The site considered here on MobC, a plasmid mobilization relaxosome protein from Methylococcaceae, poses a problem of mixed chemistry. Its largely helical surface sets aromatic and aliphatic side chains among amides and lysines, so a binder must cover nonpolar patches while accommodating the polar groups between them. All structures and outcomes described here come from computation, and none has been measured.

The target sequence is: MTQPLSKRLNFRIDETTYDAFEAKVSAANLTRSEFFRDIILNNRTQVVARKITTDHTKQALFFLNKTSNNINQLAKAANTAQQAGKITDKLYISVLESLDKQNQLLQAFLDHVN

The starting design, a minibinder of 87 residues, is: SKEFEEMEKRYDKAMSELVKRLKKLGFSEEEIKTNASLVFLVHFKKGIKALEDFADYVIEVAEAGEYKDFEDLVGKLFEEFVKVVNA

Computed backbone of the complex, before any changes:
């Protein structure tokens, strides 16, 4: 051993995990510290990282869950106002462009998640 | 995170107040959904502070009553929306 043992790990595990650990340590004829070092440094099986939902993902899901009805509602309202002569053609086009951009971002998100 | 949770609380508060004030003025559910949809789109484009400010603007215009009918009100709100999202 070329380095001193200077760090302590303290945590609790369930009985089933403990029994499996002790059995593997015993079968290996290693101390617990040696066994732990071996599995950490020479582990051939990777622990699969748990997916953590980021704020970006939560924000995207928030917008996804609320978006489809909002786009349809605004397109209907813009069309009605245009047909009633209440908005200019330029304003109507600007509203439709904003809705299209929102729809494009939604589609890009859906493609990324799927 | 606490930042996302705070955003959700601010969103719910602003939208609930908007719905409450428009109901008090006698807007139909369809009319309220239209106004709420536009306020939501501001959030998507400009964030929660812009949503809060735009919701307040919608309430102010609706309560002032300076429009001929719902389509006229919607036109005024679309004008302001385009200014806000392009600023």
């Amino acid at each position: 051993m070329t380095q001193p043992l200077s760090k302590r790990l303290n945590f609790r595990i369930d009985e089933t995990t403990y029994d499996a650990f002790e059995a593997k340590v015993s079968a290996a004829n290693l101390t617990r510290s040696e066994f732990f070092r071996d599995i950490i440094l020479n582990n051939r099986t990777q622990v699969v990282a748990r997916k953590i939902t980021t704020d970006h993902t939560k924000q995207a899901l928030f917008f996804l869950n609320k978006t489809s009805n909002n786009i349809n509602q605004l397109a209907k309202a813009a069309n009605t106002a245009q047909q009633a002569g209440k908005i200019t053609d330029k304003l109507y086009i600007s509203v439709l462009e904003s809705l299209d951009k929102q729809n494009q971002l939604l589609q890009a998100f859906l493609d990324h998640v799927n | 995170s606490k930042e996302f949770e705070e955003m959700e609380k601010r969103y719910d508060k602003a939208m609930s107040e908007l719905v409450k004030r428009l109901k008090k003025l006698g807007f139909s559910e369809e009319e309220i959904k239209t106004n709420a949809s536009l306020v939501f789109l501001v959030h998507f484009k400009k964030g929660i502070k812009a949503l809060e400010d735009f919701a307040d603007y919608v309430i102010e215009v609706a309560e002032a009553g300076e429009y001929k009918d719902f389509e006229d009100l919607v036109g005024k709100l679309f004008e302001e929306f385009v200014k806000v999202v392009n600023a």

The binder's first helix lies against target F62, its second runs past target F63, N70, Q73 and L74, and its fourth covers the region around target A78, L91 and V95. Each candidate modifies the running best, initially the starting design, and is compared with it.

The first candidate substitutes F to S at position 40 and K to W at position 45, and predicted binding deteriorates. In the second helix, binder F40 rests on target F63, K66 and T67, while binder K45 sits near the like charge of target K101. Tryptophan removes that repulsion but adds bulk, and serine gives up an aromatic surface. No reliable pose emerges, and the two effects cannot be separated.

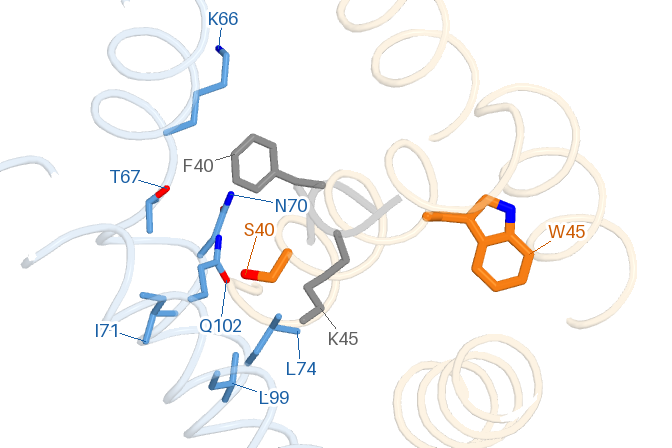
F to S at position 40 and K to W at position 45, overlaid on the earlier pose near target K66, T67, L74 and Q102, with old side chains gray, new ones orange and target residues blue. Only one of the repeated predictions is pictured each time, with dashes for its possible hydrogen bonds; the text follows the consensus of the predictions, so the two can differ.

With S to N at position 37 and D to Q at position 69, the next candidate roughly matches the running best in the prediction. Binder N37 keeps the serine's hydrogen bond to target N70 and adds one to Q73. Loop residue 69 loses its salt bridge to target K86, but binder D72 forms one instead, which may compensate. Neither substitution is kept.

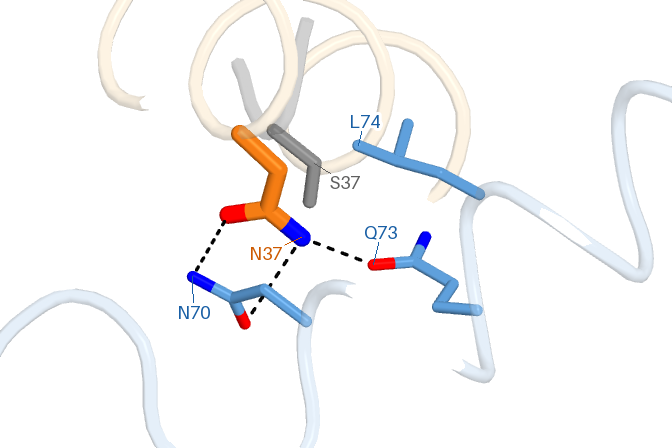
S to N at position 37, with target N70, Q73 and L74.

Combining E to Y at position 30, F to L at position 40, V to L at position 74 and G to M at position 75 is computed to be unfavorable for binding. Binder E30 had hydrogen-bonded to target Q73, whereas binder V74 and G75, in the fourth helix, only graze the target. Enlarging these two could crowd the interface, but without a dependable pose the cause remains open.

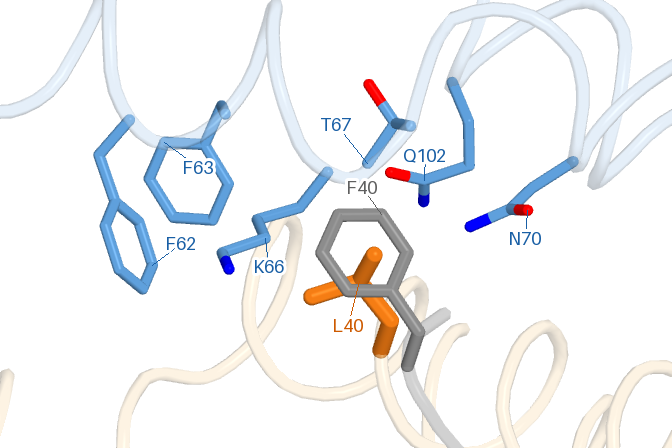
F to L at position 40, with target F62, F63, K66 and T67.

After F to Y at position 44 and E to H at position 71, modelled binding declines. Binder F44 lies against target F63, Q102 and L105, where an added hydroxyl may be costly to bury. Binder E71 contacts target T80 and K86, and histidine removes a negative charge beside that lysine. The placement of this candidate is uncertain, and either change could be responsible.

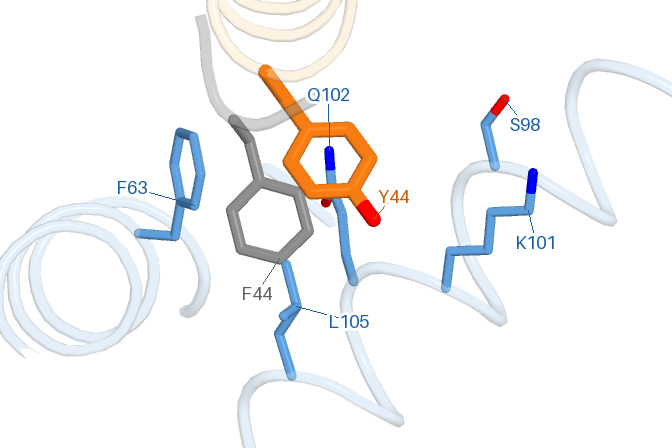
F to Y at position 44, with target F63, Q102 and L105.

A candidate carrying D to Q at position 69, F to M at position 78, E to D at position 79 and V to F at position 82 is predicted to underperform the running best. Binder residues 78, 79 and 82 all touch target L91, so one nonpolar patch is reshaped from three sides while residue 69 loses its charge. No convincing pose is found to distinguish among these changes.

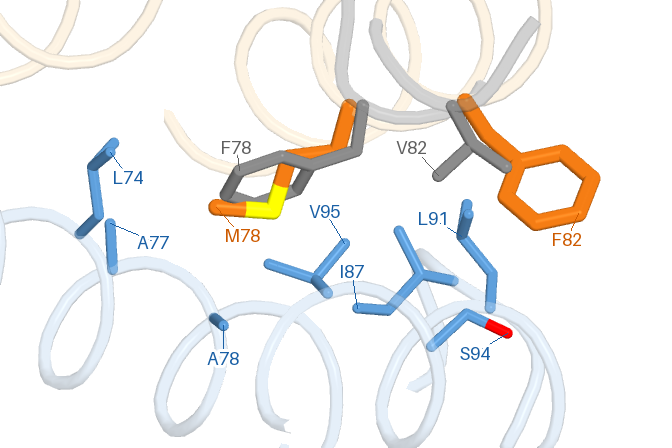
F to M at position 78 and V to F at position 82, with target L74, A78, L91 and V95.

The pairing of F to I at position 4 with F to Y at position 44 is likewise unfavorable for predicted binding. Binder F4 spans target K58, Q59 and F62, a reach that the shorter isoleucine may lack. The pose is again unresolved. Tyrosine at 44 now features in two setbacks, though always with another substitution.

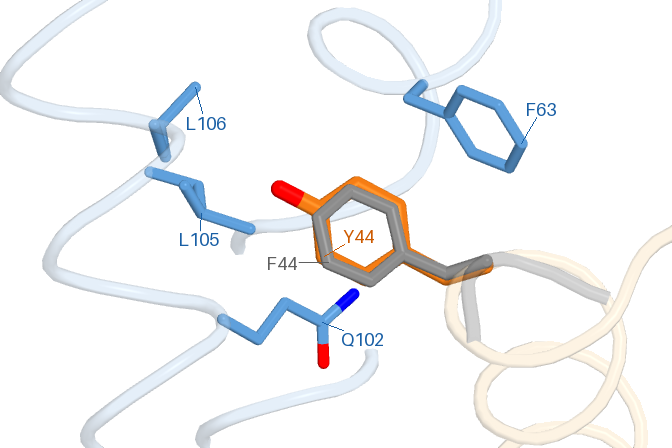
F to Y at position 44, superimposed on the earlier pose, with target F63, Q102, L105 and L106.

With K to E at position 68, predicted binding improves. The binder's loop lysine has no stable contact, but glutamate forms a salt bridge to target K86, and binder E71 gains contact with target A84. Charge complementarity is the likely explanation, and this candidate becomes the running best.

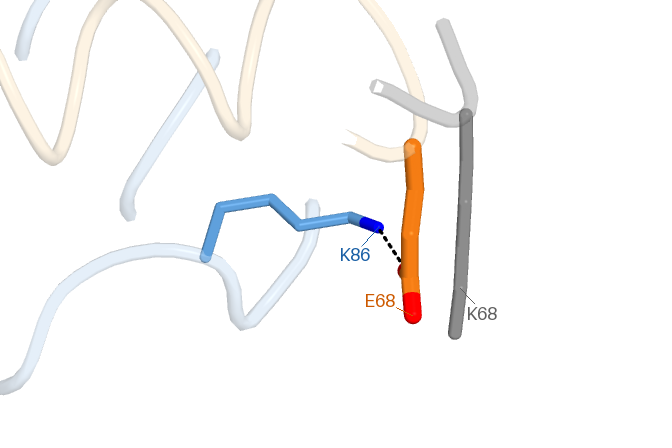
K to E at position 68, with target K86.

The candidate with L to M at position 38 outperforms the running best in the model. Both side chains lie on target L74, but new contacts appear nearby: binder S37 with target Q73, binder L41 with target I71, and binder F81 with target L74. Flexible methionine may let the helices settle more closely, and it is carried forward.

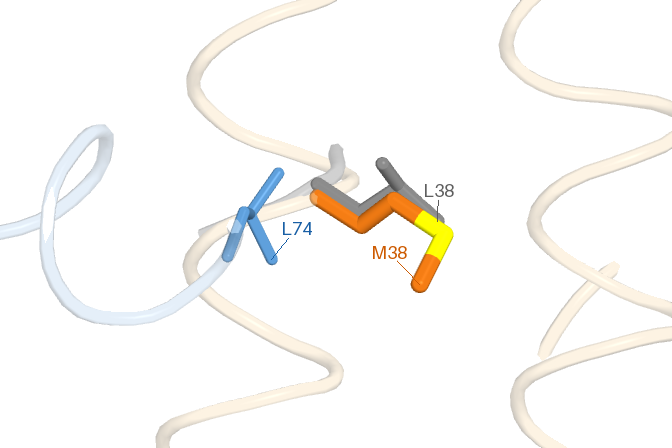
L to M at position 38, with target L74.

Together, H to N at position 43 and K to S at position 45 are computed to favor binding. Asparagine largely relinquishes the histidine's contact with target F62 and F63, while serine hydrogen-bonds to target Q102, which the lysine only brushed. Binder F81 gains target L99, and binder V82 loses target L91. The new hydrogen bond plausibly helps, although neither substitution is tested alone. Both enter the running best.

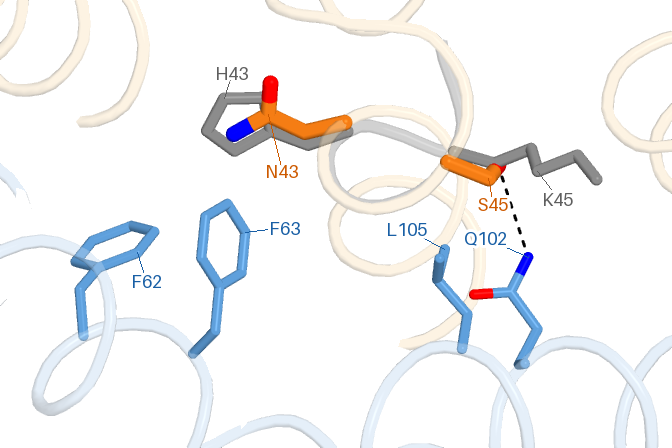
H to N at position 43 and K to S at position 45, with target F62, F63 and Q102.

With M to F at position 7, L to G at position 41, D to S at position 69 and F to I at position 81, expected binding deteriorates sharply. Glycine removes the binder side chain covering target N70, I71 and L74 and may weaken the helix. The other changes disturb contacts with target F62, K86, L74 and L99. With no trustworthy pose, the loss belongs to the whole set.

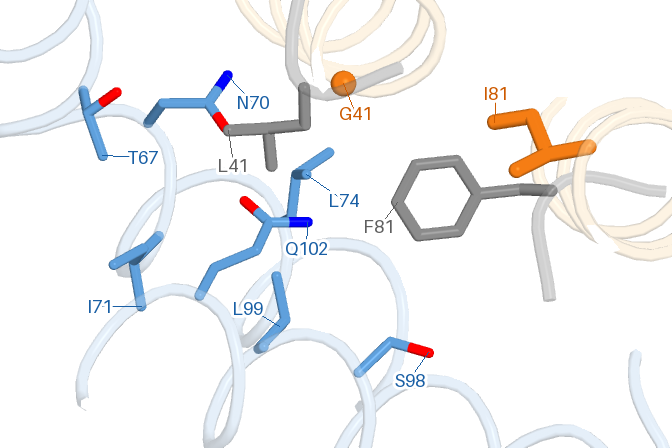
L to G at position 41 and F to I at position 81, with target N70, I71, L74 and L99.

The set of F to E at position 40, D to Q at position 72, F to L at position 78 and V to I at position 85 is predicted to surpass the running best. Binder E40 exchanges broad aromatic packing for a hydrogen bond to target N70. Binder L78 retains target L74, A78 and V95 but not A77, binder S37 loses target L74, and binder residues 72 and 85 remain peripheral. No single substitution can be credited, but phenylalanine is evidently dispensable at 40 and 78 in this context. All four are retained.

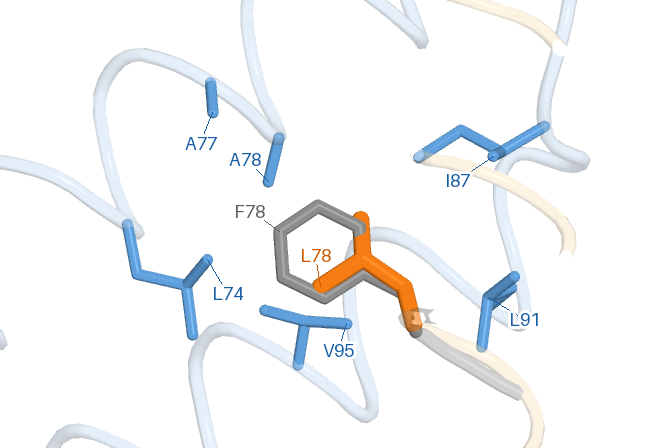
F to L at position 78, with target L74, A77, A78 and V95.

On its own, L to R at position 41 is unfavorable for modelled binding. Arginine hydrogen-bonds to target N70, Q102 and N103 but abandons the leucine's packing on T67, I71 and L74, and binder S37 loses its hydrogen bond to target N70. The new polar contacts apparently do not repay these losses, so leucine stays.

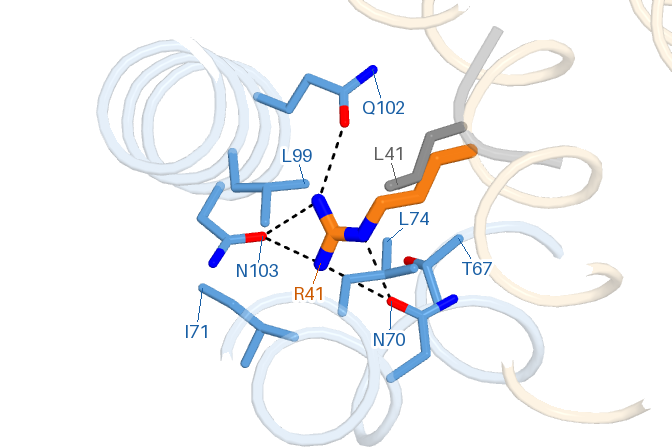
L to R at position 41, with target N70, I71, L74, Q102 and N103.

For L to K at position 78, predicted binding falls steeply. The binder's leucine sits among target L74, A78 and V95, none of which can offset a charge. No credible pose results, but the cost of burying lysine there is a reasonable inference.

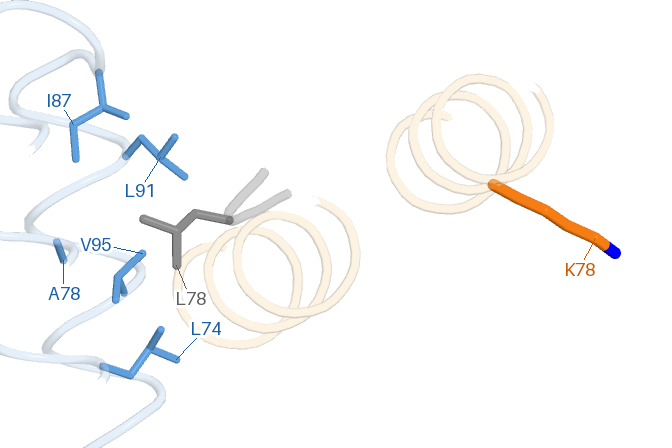
L to K at position 78, placed on the earlier pose, with target L74, A78 and V95.

A candidate with E to L at position 30, L to F at position 41, F to Y at position 44 and Q to E at position 72 falls far short of the running best in the prediction. The binder adopts a different pose. Its residue 30 leaves target Q73 for A78 and V95, residue 41 moves from target I71 and L74 toward L105 and L106, residue 44 meets target A60 and F63, and residue 72 has no lasting contact. The added nonpolar surface may encourage this alternative arrangement.

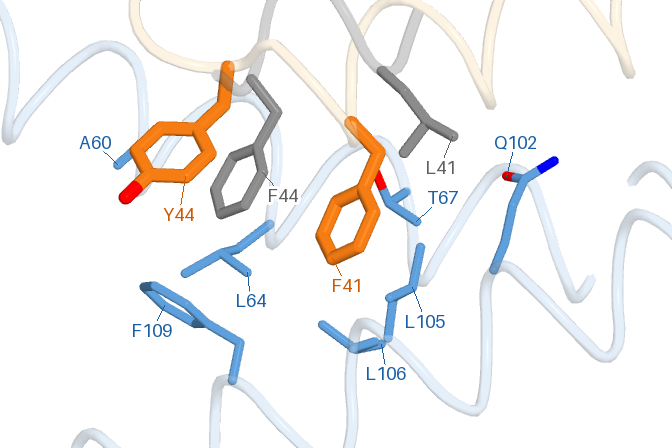
L to F at position 41 and F to Y at position 44, with the old binder laid onto the new pose near target A60, T67, L105 and L106.

The single substitution N to T at position 86 is computed to be strongly unfavorable. Binder N86, at the end of the fourth helix, hydrogen-bonds to target S98. Threonine scarcely reaches that residue and the pose shifts, suggesting that the longer amide helps hold the binder in register.

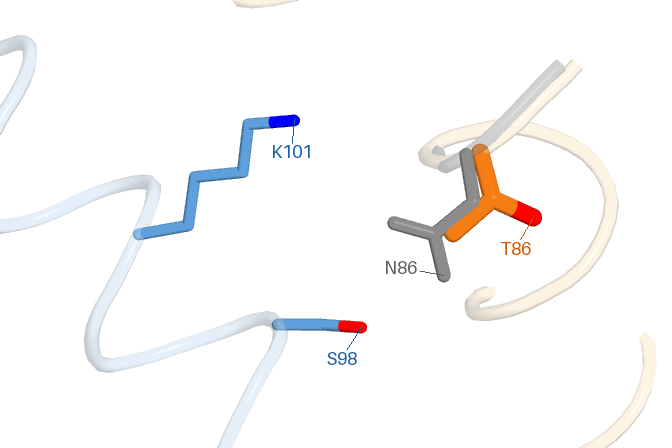
N to T at position 86, with target S98 and K101.

With S to H at position 1, modelled binding deteriorates greatly, and the pose becomes uncertain. Binder S1 hydrogen-bonds to target D55 through its backbone, which histidine could also do, so the contacts do not explain a loss this large.

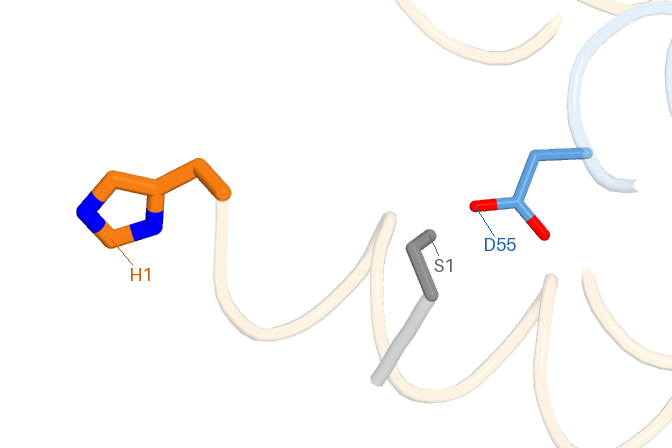
S to H at position 1, overlaid on the earlier pose, with target D55.

The best design overall therefore carries M38, E40, N43, S45, E68, Q72, L78 and I85. Its interface is modelled with confidence, and its predicted binding is far better than that of the starting design.

Its sequence is: SKEFEEMEKRYDKAMSELVKRLKKLGFSEEEIKTNASMVELVNFSKGIKALEDFADYVIEVAEAGEYEDFEQLVGKLLEEFVKVINA

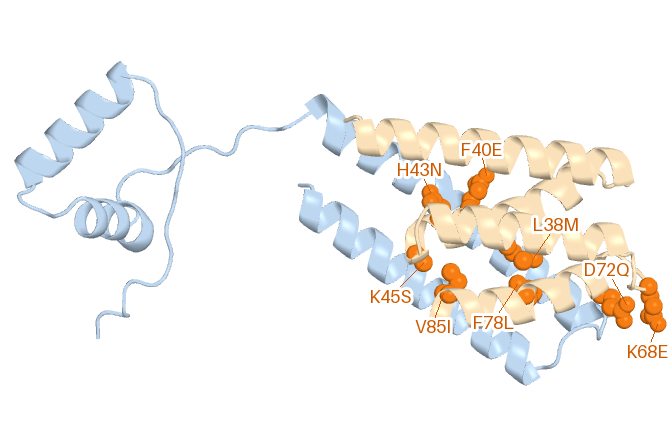
The final complex, with the target pale blue, the binder pale orange and side chains that differ from the start shown as orange spheres.

For this target, the predictions favor a nonpolar core around its L74, with methionine at binder position 38 and leucine at 41 and 78. Binder F4 and F44 cover target F62 and F63, though their individual importance is not isolated. Around the core, the favored design offers acidic residues at 68 and 69 to target K86, and hydrogen bonds from binder E30 and T34 to target Q73, S37 and E40 to target N70, S45 to target Q102, and N86 to target S98. The predictions argue against positive charge at 41 or 78, threonine at 86 and histidine at 1, and more tentatively against tyrosine at 44. Added hydrogen bonds appear most useful where they leave the core packing intact.